Antibody Fv mutations against a Streptomyces Scr1 family regulator

The target is a Streptomyces protein annotated as an Scr1 family antitoxin-like transcriptional regulator, and the sequence used here may be just one domain of it.

Target sequence: MPGIWIYASTLVPGPLQVPRYRMAVRAYPFAGESGHFEADLPRDIPAAFVLEESVLHHQVGDPDIMTAQISHLIGLLSVDSDISIAVIPLQSARSVGQLPREPFAIINGHKVLLPVASLPLEISHRDQVSRYSSAFFWLHQAALTGAAARRHLESLAGLQPALHTDRKT

The site spans a helix and the acidic loop after it (Ser71 to Ser84), a stretch from Asp44 to Ala48, the N-terminal segment around Trp5, and helical residues including His140 and Arg150. The binder is an antibody Fv, numbered sequentially along each chain.

Starting Fv: VH: QVQLVQSGAEVKKTGSSVKVSCKASGYPVGSRRVHWVRQAPGQALEWMGHFLNFVNETKYNDKFKGRVTLTVDRSMSTAYMELSSLRSEDTAMYYCKTRFGRSYYWGQGTMVTVSS VL: DIVMTQSPDSLAVSLGERATINCKSSQSLLLESLDINLLTWYQQKPGQPPKLLIYWGSNLESGVPDRFSGSGSGTDFTLTISSLQAEDVAVYYCQNSDNDQWTFGQGTKVEIK

Predicted complex (target, then binder):
């Protein structure tokens, strides 16, 4: 199946980052290889993202950057597109196979990328790619999608108060 | 070259079900979100829901109270909309619609007539 | 549900004259993070599926004549046909295109006077 599947448990993945978030991540030593993928998505390629809610609680830069980042995700959920964004709430009851795990990407169903060092590890062995594919679907089943994900993200934006008080009035 | 071709007109009795097909060509049907919209004669358009098979994501319009089921058969390159417990009010033209690139593609429509 | 209300229900305009259709949503359709309005305009002729004219409030779809334009933001939107042509006789719909739930206006029938 063509497409890019990304599970994020540390940082917002590169394709979903606002510029300010991306710049703030790059200011940290060694953060560029940890928990995100820098490459932009090719145009017209389907993409699915499963984000652990904890990713959005880690303050990258300042609270204004985090609120802008969350607002961007809300925006992406609101437009008609081939991008899927799912969010696993911190309080989710999880079954076997849905426990939080290392970040990973699956490329076109043939390759897994693990962003765990300065050089991403690549896995192309069919059995291992299949295991990561199953993990992605099980994690996605634990996640909120669509309107539920959007409402959840809106609640998180309200729990990050600095941005709304910075409206310059 | 993206094209959506729907199944032919149907006449159904109240209480039965209908399954409208939407065959896609020019792209992998499971990789794109498919919306279903209907229009009763002389009435406004009404959204029924959407399905993205790639990650098995569905959203239904609550007005149908679980009577709608959206599916995709990738081997047949076809999306389906099934509406159960048909009522006379379900008489309408049913459309499938998808987005590919920056363009929107509609099926030609399938007339479903429900009579007692 | 976001309710979409169009006015007028029907409109008769002489060839070459301006036609104006209004659409009001019950909630704001402005998506501030992307600076777009989730508002779409369609044209529908008898026996045909709807044809996309305007997306995101004001963006003209490829292949649509530039006599069509969309304006407005938030809750109030306008479709304008600057110089009505015979082929523009149709029903026009506005749509809340929020991916959570699409809702459509009741339609505006445009006729030649």
């Amino acid at each position: 199946m063509p497409g890019i599947w990304i599970y994020a448990s540390t940082l917002v993945p590169g394709p979903l980052q606002v510029p300010r978030y991306r710049m703030a991540v790059r200011a940290y030593p060694f953060a560029g290889e940890s928990g995100h993928f820098e490459a932009d998505l090719p145009r017209d390629i389907p993409a699915a993202f499963v984000l652990e809610e904890s990713v959005l609680h880690h303050q990258v830069g300042d609270p204004d950057i985090m609120t802008a980042q969350i607002s961007h995700l809300i925006g992406l959920l609101s437009v008609d597109s081939d991008i899927s964004i799912a969010v696993i709430p911190l309080q989710s009851a999880r079954s076997v196979g849905q426990l939080p795990r290392e970040p990973f990407a699956i490329i076109n169903g043939h390759k897994v990328l693990l962003p765990v060092a300065s050089l991403p590890l690549e896995i192309s062995h069919r059995d291992q790619v299949s295991r990561y594919s199953s993990a992605f679907f099980w994690l996605h089943q634990a996640a909120l999608t669509g309107a539920a994900a959007r409402r959840h993200l809106e609640s998180l934006a309200g729990l990050q108060p600095a941005l709304h008080t910075d409206r310059k009035t | 070259q993206v094209q959506l071709v729907q199944s032919g007109a149907e006449v159904k009795k109240t209480g039965s079900s209908v399954k409208v097909s939407c065959k896609a060509s020019g792209y992998p049907v499971g990789s794109r979100r498919v919306h279903w919209v209907r229009q009763a004669p002389g009435q406004a358009l009404e959204w029924m829901g959407h399905f993205l098979n790639f990650v098995n994501e569905t959203k239904y319009n609550d007005k149908f109270k679980g009577r709608v089921t959206l599916t995709v058969d990738r081997s047949m390159s076809t999306a389906y909309m099934e509406l159960s417990s048909l009522r006379s009010e379900d008489t309408a033209m049913y459309y499938c619609k998808t987005r590919f690139g920056r363009s929107y593609y509609w099926g030609q429509g399938t007339m479903v007539t429900v009579s007692s | 549900d976001i309710v979409m209300t169009q006015s007028p229900d029907s409109l008769a305009v002489s060839l070459g004259e301006r036609a104006t259709i209004n659409c009001k949503s019950s909630q704001s359709l402005l998506l501030e993070s992307l600076d777009i309005n989730l508002l779409t305009w369609y044209q529908q002729k008898p026996g045909q599926p709807p044809k996309l004219l305007i997306y995101w409030g004001s963006n003209l779809e490829s292949g649509v004549p530039d006599r069509f334009s969309g304006s407005g933001s938030g809750t109030d939107f306008t479709l304008t046909i600057s110089s009505l042509q015979a082929e523009d006789v149709a029903v026009y719909y506005c749509q809340n295109s929020d991916n959570d739930q699409w809702t459509f206006g009741q339609g505006t029938k445009v006729e030649i006077k």

At the start, VH Arg32, Arg33, His35, Lys97 and Arg99 gather around the target's acidic loop, while CDR-H2 reaches Trp5 and His140. On the VL side, CDR-L1 lies along the helix at Gly75 and CDR-L3 meets Ser78 and Arg150. All structures and binding effects described here, however plausible, are computed predictions and have not been measured. Each variant is compared with the parent sequence, meaning the best design up to that point.

VH E57L, in CDR-H2, is predicted to destabilize the complex. The glutamate hydrogen-bonds to target Ser84 and His140 and rests against His140 and Thr145, whereas leucine keeps only the Thr145 contact. A hydrocarbon side chain cannot accept hydrogen bonds, which probably makes it a poor match for this polar patch.

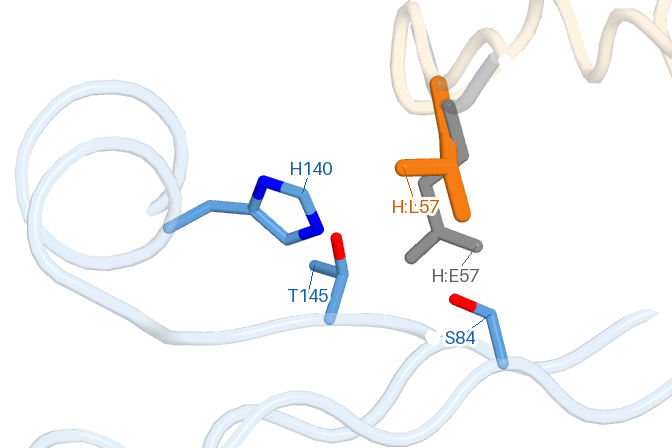
VH E57L beside target Ser84, His140 and Thr145, with the old side chain in gray, the new one in orange and target residues in blue. Throughout, dashed lines are the polar contacts of just the one model drawn; the description keeps to bonds found in a majority of the models.

With VL L31W, in CDR-L1, predicted binding is reduced. Leucine sits against target Gly75 and Ser78. Tryptophan reaches further, touching Ile74, Gly75, Arg167 and Lys168 and hydrogen-bonding to the Ser71 backbone. However, VL Ser33 loses its own bond to that backbone, and VH Arg99 loses its bond to Asp80. The large ring seems to gain contacts at its neighbors' expense.

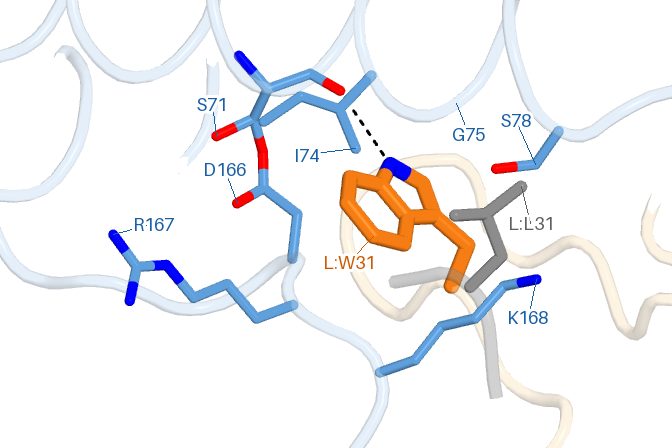
VL L31W with target Ser71, Ile74, Gly75, Ser78, Arg167 and Lys168.

VH F54W, in CDR-H2, leaves predicted binding essentially unchanged. Both rings cover the same largely nonpolar patch of target Met1, Gly3, Trp5, Pro46, Ala47 and Ala48, so the larger one finds no new partner. Elsewhere, VH Arg99 gains a salt bridge to Asp82 and VH Glu57 loses some contact with His140. The parent sequence keeps phenylalanine.

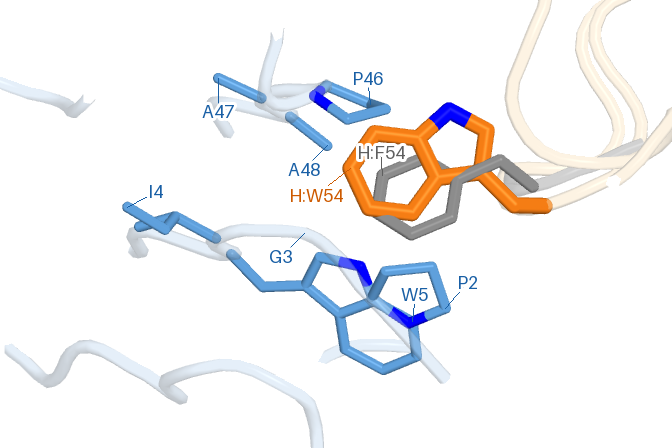
VH F54W with target Gly3, Trp5, Pro46, Ala47 and Ala48.

VL L31V is predicted to stabilize the complex. Valine retains leucine's contact with target Gly75 and gives up the one with Ser78, so the contacts alone do not explain the gain. One possibility is that a compact side chain fits more easily against the helix. The mutation enters the parent sequence.

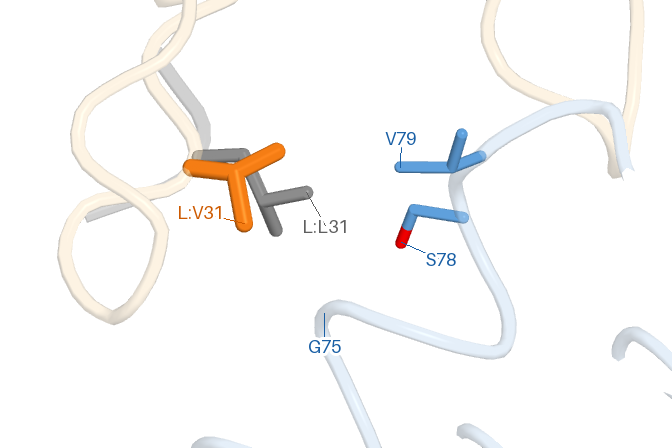
VL L31V with target Gly75, Ser78 and Val79.

The VH V55H variant is far inferior by the score. Valine in this CDR-H2 position simply leans on target His140. Histidine hydrogen-bonds to it and also touches Ala48, Ser84 and Thr145, but VH Glu57 loses its bonds to Ser84 and His140 and its contact with Thr145. The imidazole appears to displace the glutamate from its partners, and new contacts made by VL do not compensate.

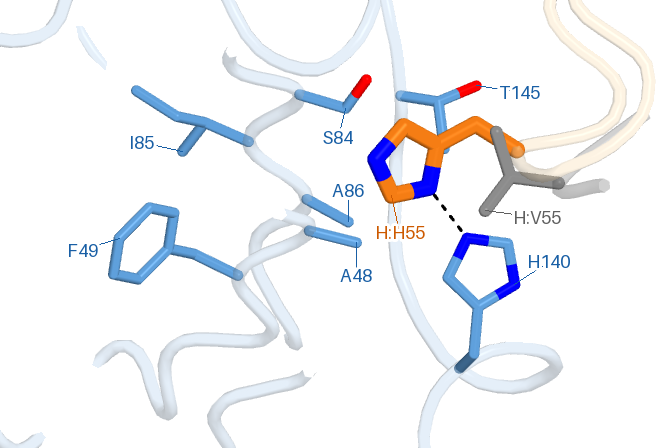
VH V55H with target Ala48, Ser84, His140 and Thr145, the old binder superimposed on the new pose.

Combining VH S31I with VL V31G greatly reduces predicted binding. The CDR-H1 serine only grazes target Pro46, and isoleucine makes no lasting contact. In VL, glycine gives up valine's contact with Gly75, and Asn99 also loses touch with Asp80. Glycine may leave a gap and loosen CDR-L1, but the cost cannot be assigned to either mutation alone.

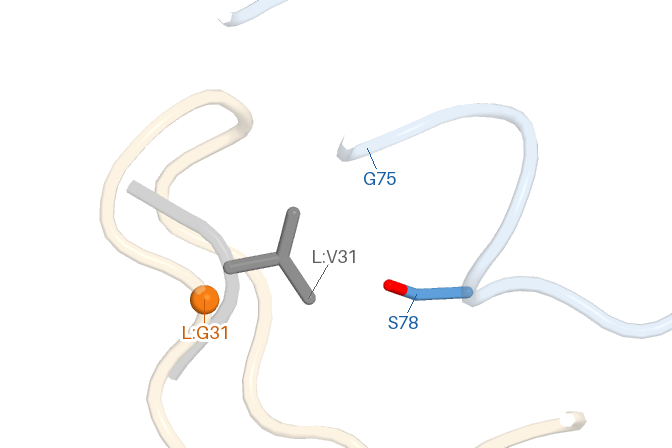
VL V31G with target Gly75 and Ser78.

For VL I36V, predicted binding is about the same. This CDR-L1 isoleucine only brushes target Val79, and the shorter valine has no consistent partner. VL Asp100 gains a hydrogen bond to the Ala147 backbone. The lost methyl group seems to matter little, and the mutation is not kept.

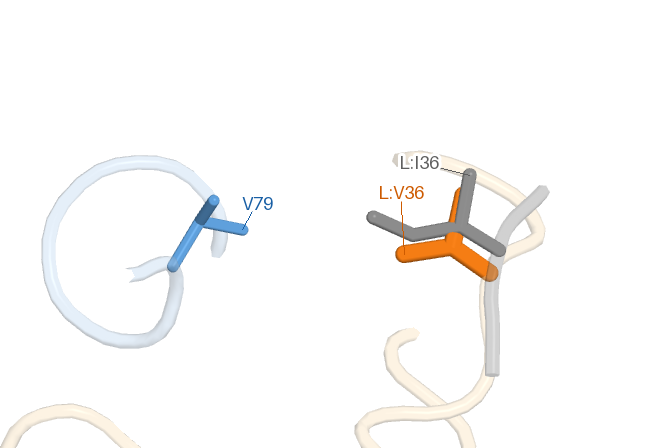
VL I36V with target Val79.

VH F54L together with VL L30Y is superior by the score. Leucine gives up phenylalanine's contact with target Met1, stays against Trp5, Pro46, Ala47 and Ala48, and adds a hydrogen bond from its own backbone to Trp5. VL position 30 has no stable target contact as either residue. CDR-H1 gains bonds from VH Ser31 to the Pro2 backbone and from the VH Arg33 backbone to Asp82, plus a salt bridge from VH Arg32 to Asp44, although VH Glu57 loses its bond to His140. The smaller leucine may let VH settle closer, but this variant does not separate the two mutations. Both are carried forward.

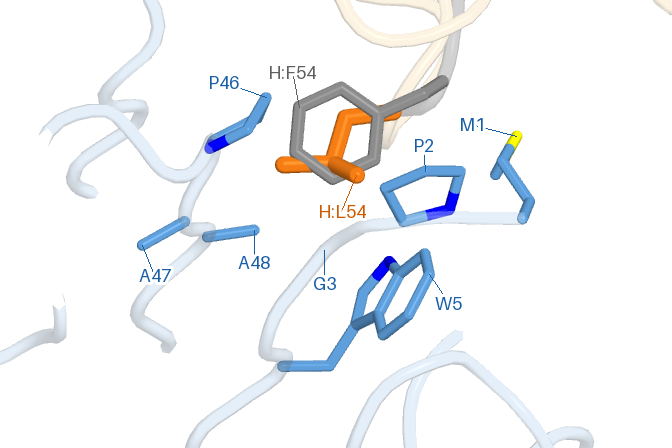
VH F54L with target Met1, Trp5, Pro46, Ala47 and Ala48.

The pair VH L52F and VH F100Y is roughly level with the parent sequence by the score. In CDR-H2, phenylalanine extends leucine's contact with target Ser84 to Pro46, Asp82 and Ile83. In CDR-H3, tyrosine loses phenylalanine's faint contact with Asp44. VH Glu57 regains its bond to His140 while VH Ser31 loses its bond to Pro2. The wider contact brings no net benefit in this pairing, and neither mutation is retained.

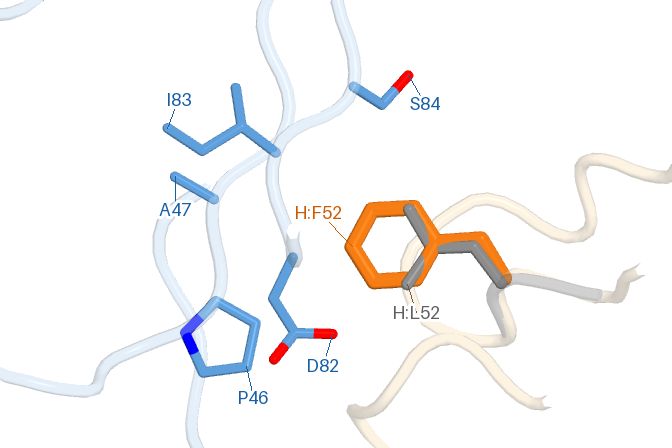
VH L52F with target Pro46, Asp82, Ile83 and Ser84.

VL D98F, in CDR-L3, is predicted to destabilize the complex. Aspartate forms a salt bridge with target Arg150, while phenylalanine merely lies against Arg150 and Ser78. The salt bridges from VH Arg32 to Asp44 and from VH Lys97 to Asp80 also disappear. A ring beside the arginine is apparently no substitute for an opposite charge.

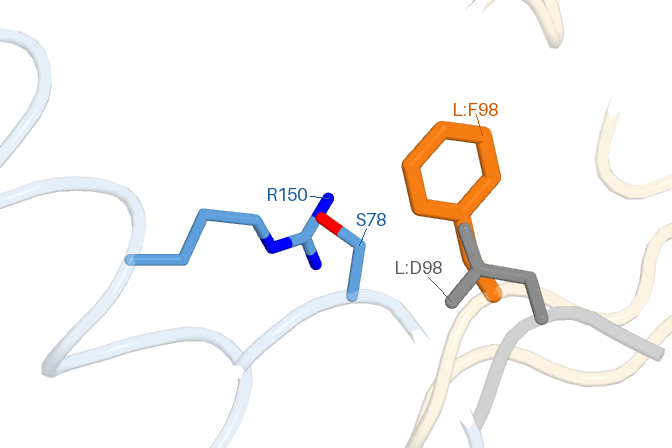
VL D98F with target Ser78 and Arg150.

Predicted binding is sharply reduced by VL L34T, in CDR-L1. Leucine and threonine both touch target Gly75, so the local contacts do not account for the size of the loss. Further away, VH Arg33 loses its bond to the Ile83 backbone and VH His35 loses some contact with Asp80, while contacts appear at Asp44, Val79 and Gly146. The shorter, more polar side chain may change how the whole Fv sits.

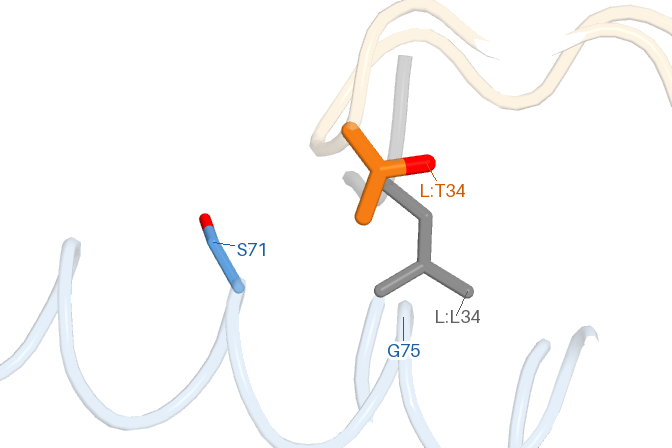
VL L34T with target Ser71 and Gly75, the old binder superimposed on the new pose.

The variant carrying VH R32Y and VH L52I is inferior by the score. Tyrosine preserves arginine's hydrogen bond to the target Asp44 backbone and its contacts with Pro46 and Asp82, but cannot form its salt bridges to Asp44 and Asp82. Isoleucine all but loses leucine's contact with Ser84. VH Glu57 lets go of Ser84, and VH Arg33 replaces VH Lys97 in pairing with Asp80. The missing charge is a likely cause, though the two mutations are not tested apart.

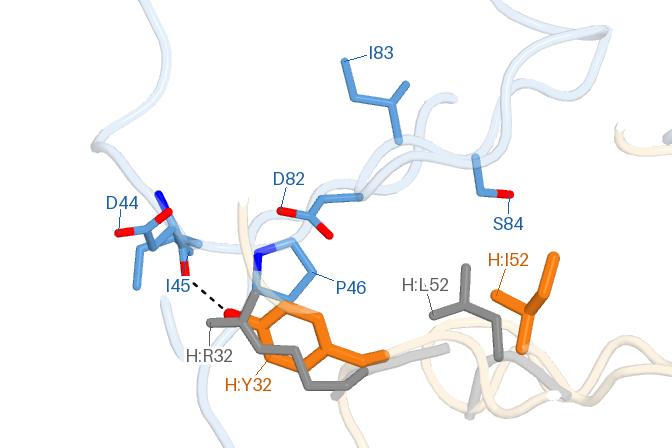
VH R32Y and L52I with target Asp44, Pro46, Asp82 and Ser84.

VL S33T, in CDR-L1, leaves predicted binding about where it is. Serine touches target Ser71 and hydrogen-bonds to its backbone. Threonine loses that bond but touches both Ser71 and His72, plausibly an even trade. Serine stays in the parent sequence.

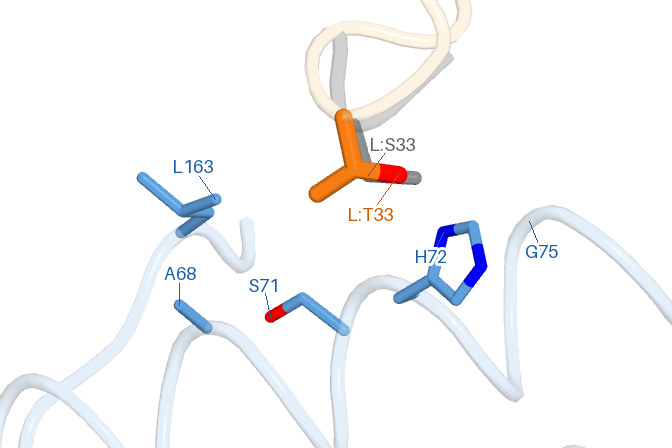
VL S33T with target Ser71, His72 and Gly75.

VH R33L, in CDR-H1, is predicted to destabilize the complex severely. The arginine side chain hydrogen-bonds to the backbone of target Ser81 and Ile83. Leucine keeps only the bond from its own backbone to Asp82, and neighboring VH Arg32 loses its salt bridge to Asp44. This loop seems to need a long side chain that donates hydrogen bonds, and renewed contact between VH Glu57 and His140 does not make up the loss.

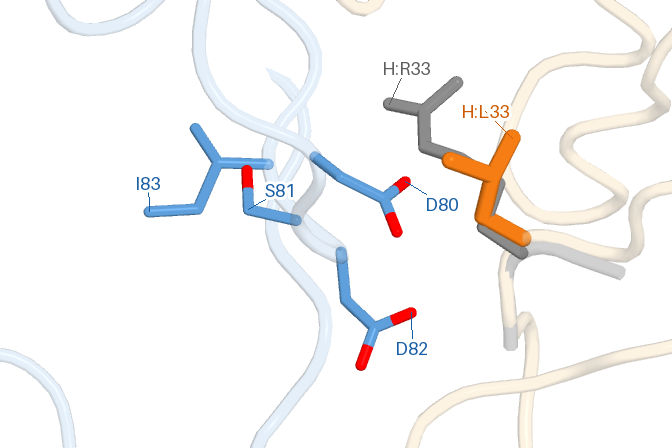
VH R33L with target Asp80, Ser81, Asp82 and Ile83.

With VH F100K, predicted binding is improved. Like phenylalanine, lysine only skims target Asp44, and it forms no salt bridge. VH Arg99 gains contact with Ser81, VH Ser31 loses its bond to Pro2, and VH Arg102 is no longer close to the like-charged target Arg43. Relief of that repulsion, or longer-range attraction to the acidic site, could explain the gain. The mutation joins the parent sequence.

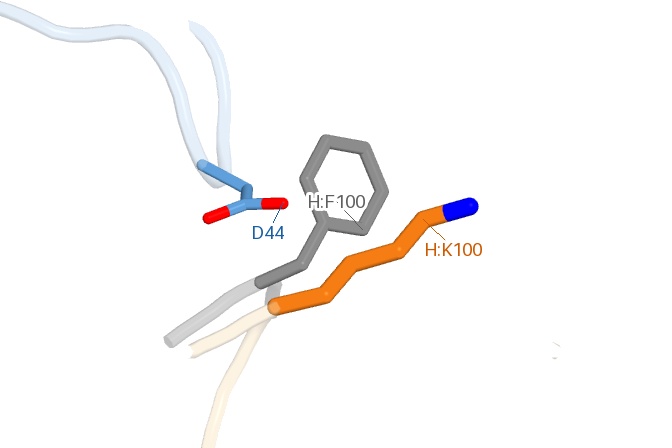
VH F100K with target Asp44.

VH L54Y is inferior by the score. Tyrosine covers target Trp5, Pro46, Ala47 and Ala48 as leucine does, and makes hydrogen bonds to the backbone of Ala47 and Asp82. However, leucine's backbone bond to Trp5 is gone, as is the contact of VH Arg32 with Pro46. The ring may hold the CDR-H2 backbone in a less favorable position.

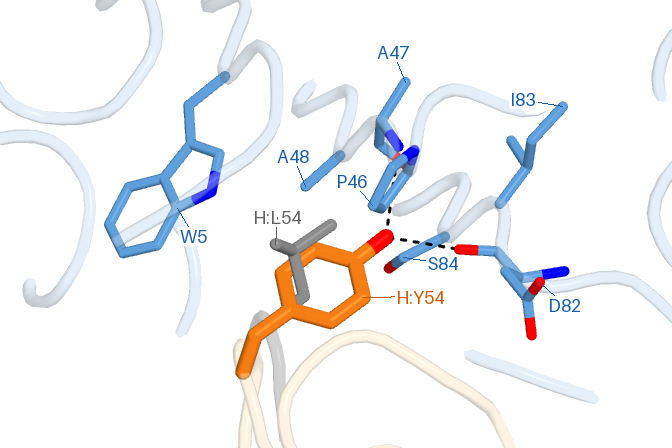
VH L54Y with target Trp5, Pro46, Ala47, Ala48 and Asp82.

The reversion VH L54F reduces predicted binding. Phenylalanine adds target Met1 and Gly3 to leucine's contacts but loses the backbone bond to Trp5. Because VL Tyr30 remains in place, this variant isolates the advantage of leucine over phenylalanine. None of the aromatic residues tried here makes that bond, which suggests that close fit matters more than area covered.

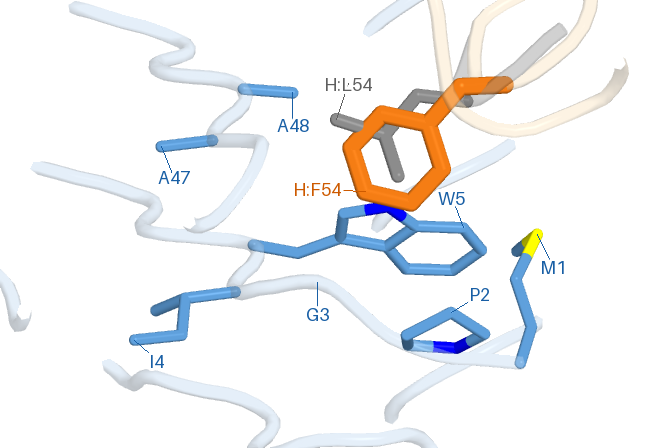
VH L54F with target Met1, Gly3, Trp5, Ala47 and Ala48.

The best design overall carries VH F54L and F100K with VL L30Y and L31V. It is far superior to the starting Fv by the score, and its interface is predicted with confidence. The separate contribution of VL L30Y is unknown.

Final Fv: VH: QVQLVQSGAEVKKTGSSVKVSCKASGYPVGSRRVHWVRQAPGQALEWMGHFLNLVNETKYNDKFKGRVTLTVDRSMSTAYMELSSLRSEDTAMYYCKTRKGRSYYWGQGTMVTVSS VL: DIVMTQSPDSLAVSLGERATINCKSSQSLYVESLDINLLTWYQQKPGQPPKLLIYWGSNLESGVPDRFSGSGSGTDFTLTISSLQAEDVAVYYCQNSDNDQWTFGQGTKVEIK

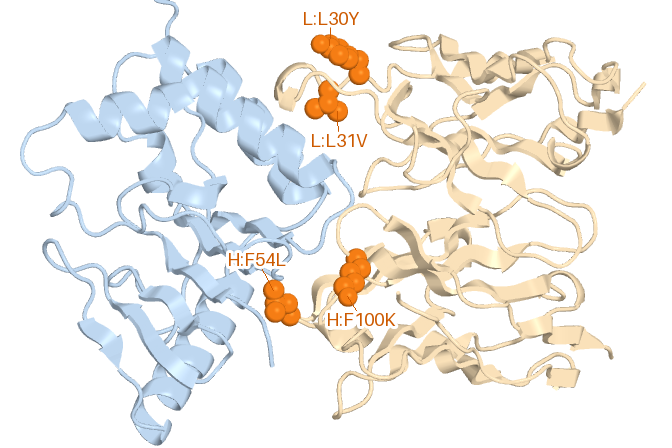
The whole final complex, with the target in pale blue, the Fv in pale orange and side chains that differ from the start as orange spheres.

Against this target, the predictions favor positive charges and hydrogen-bond donors around Asp44 and the loop from Asp80 to Ile83. VH Arg33, Arg32, His35 and Lys97 supply these, and lysine is preferred to phenylalanine at nearby VH position 100. Acidic side chains are favored at VH position 57, facing target Ser84, and VL position 98, facing target Arg150. The other tested positions that carry the interface favor aliphatic residues of the right size: VH Leu54 at the Trp5 patch, VH Val55 beside His140, and VL Val31 and Leu34 over Gly75.

The predictions argue against replacing the charged anchors with hydrophobic residues, putting rings at VH positions 54 and 55 or VL position 31, and shortening VL Leu34 to threonine. Conservative changes at VL positions 33 and 36 are tolerated. Additional contacts are not a reliable sign of a better design here, especially when a larger side chain gains them by displacing a neighbor's hydrogen bonds.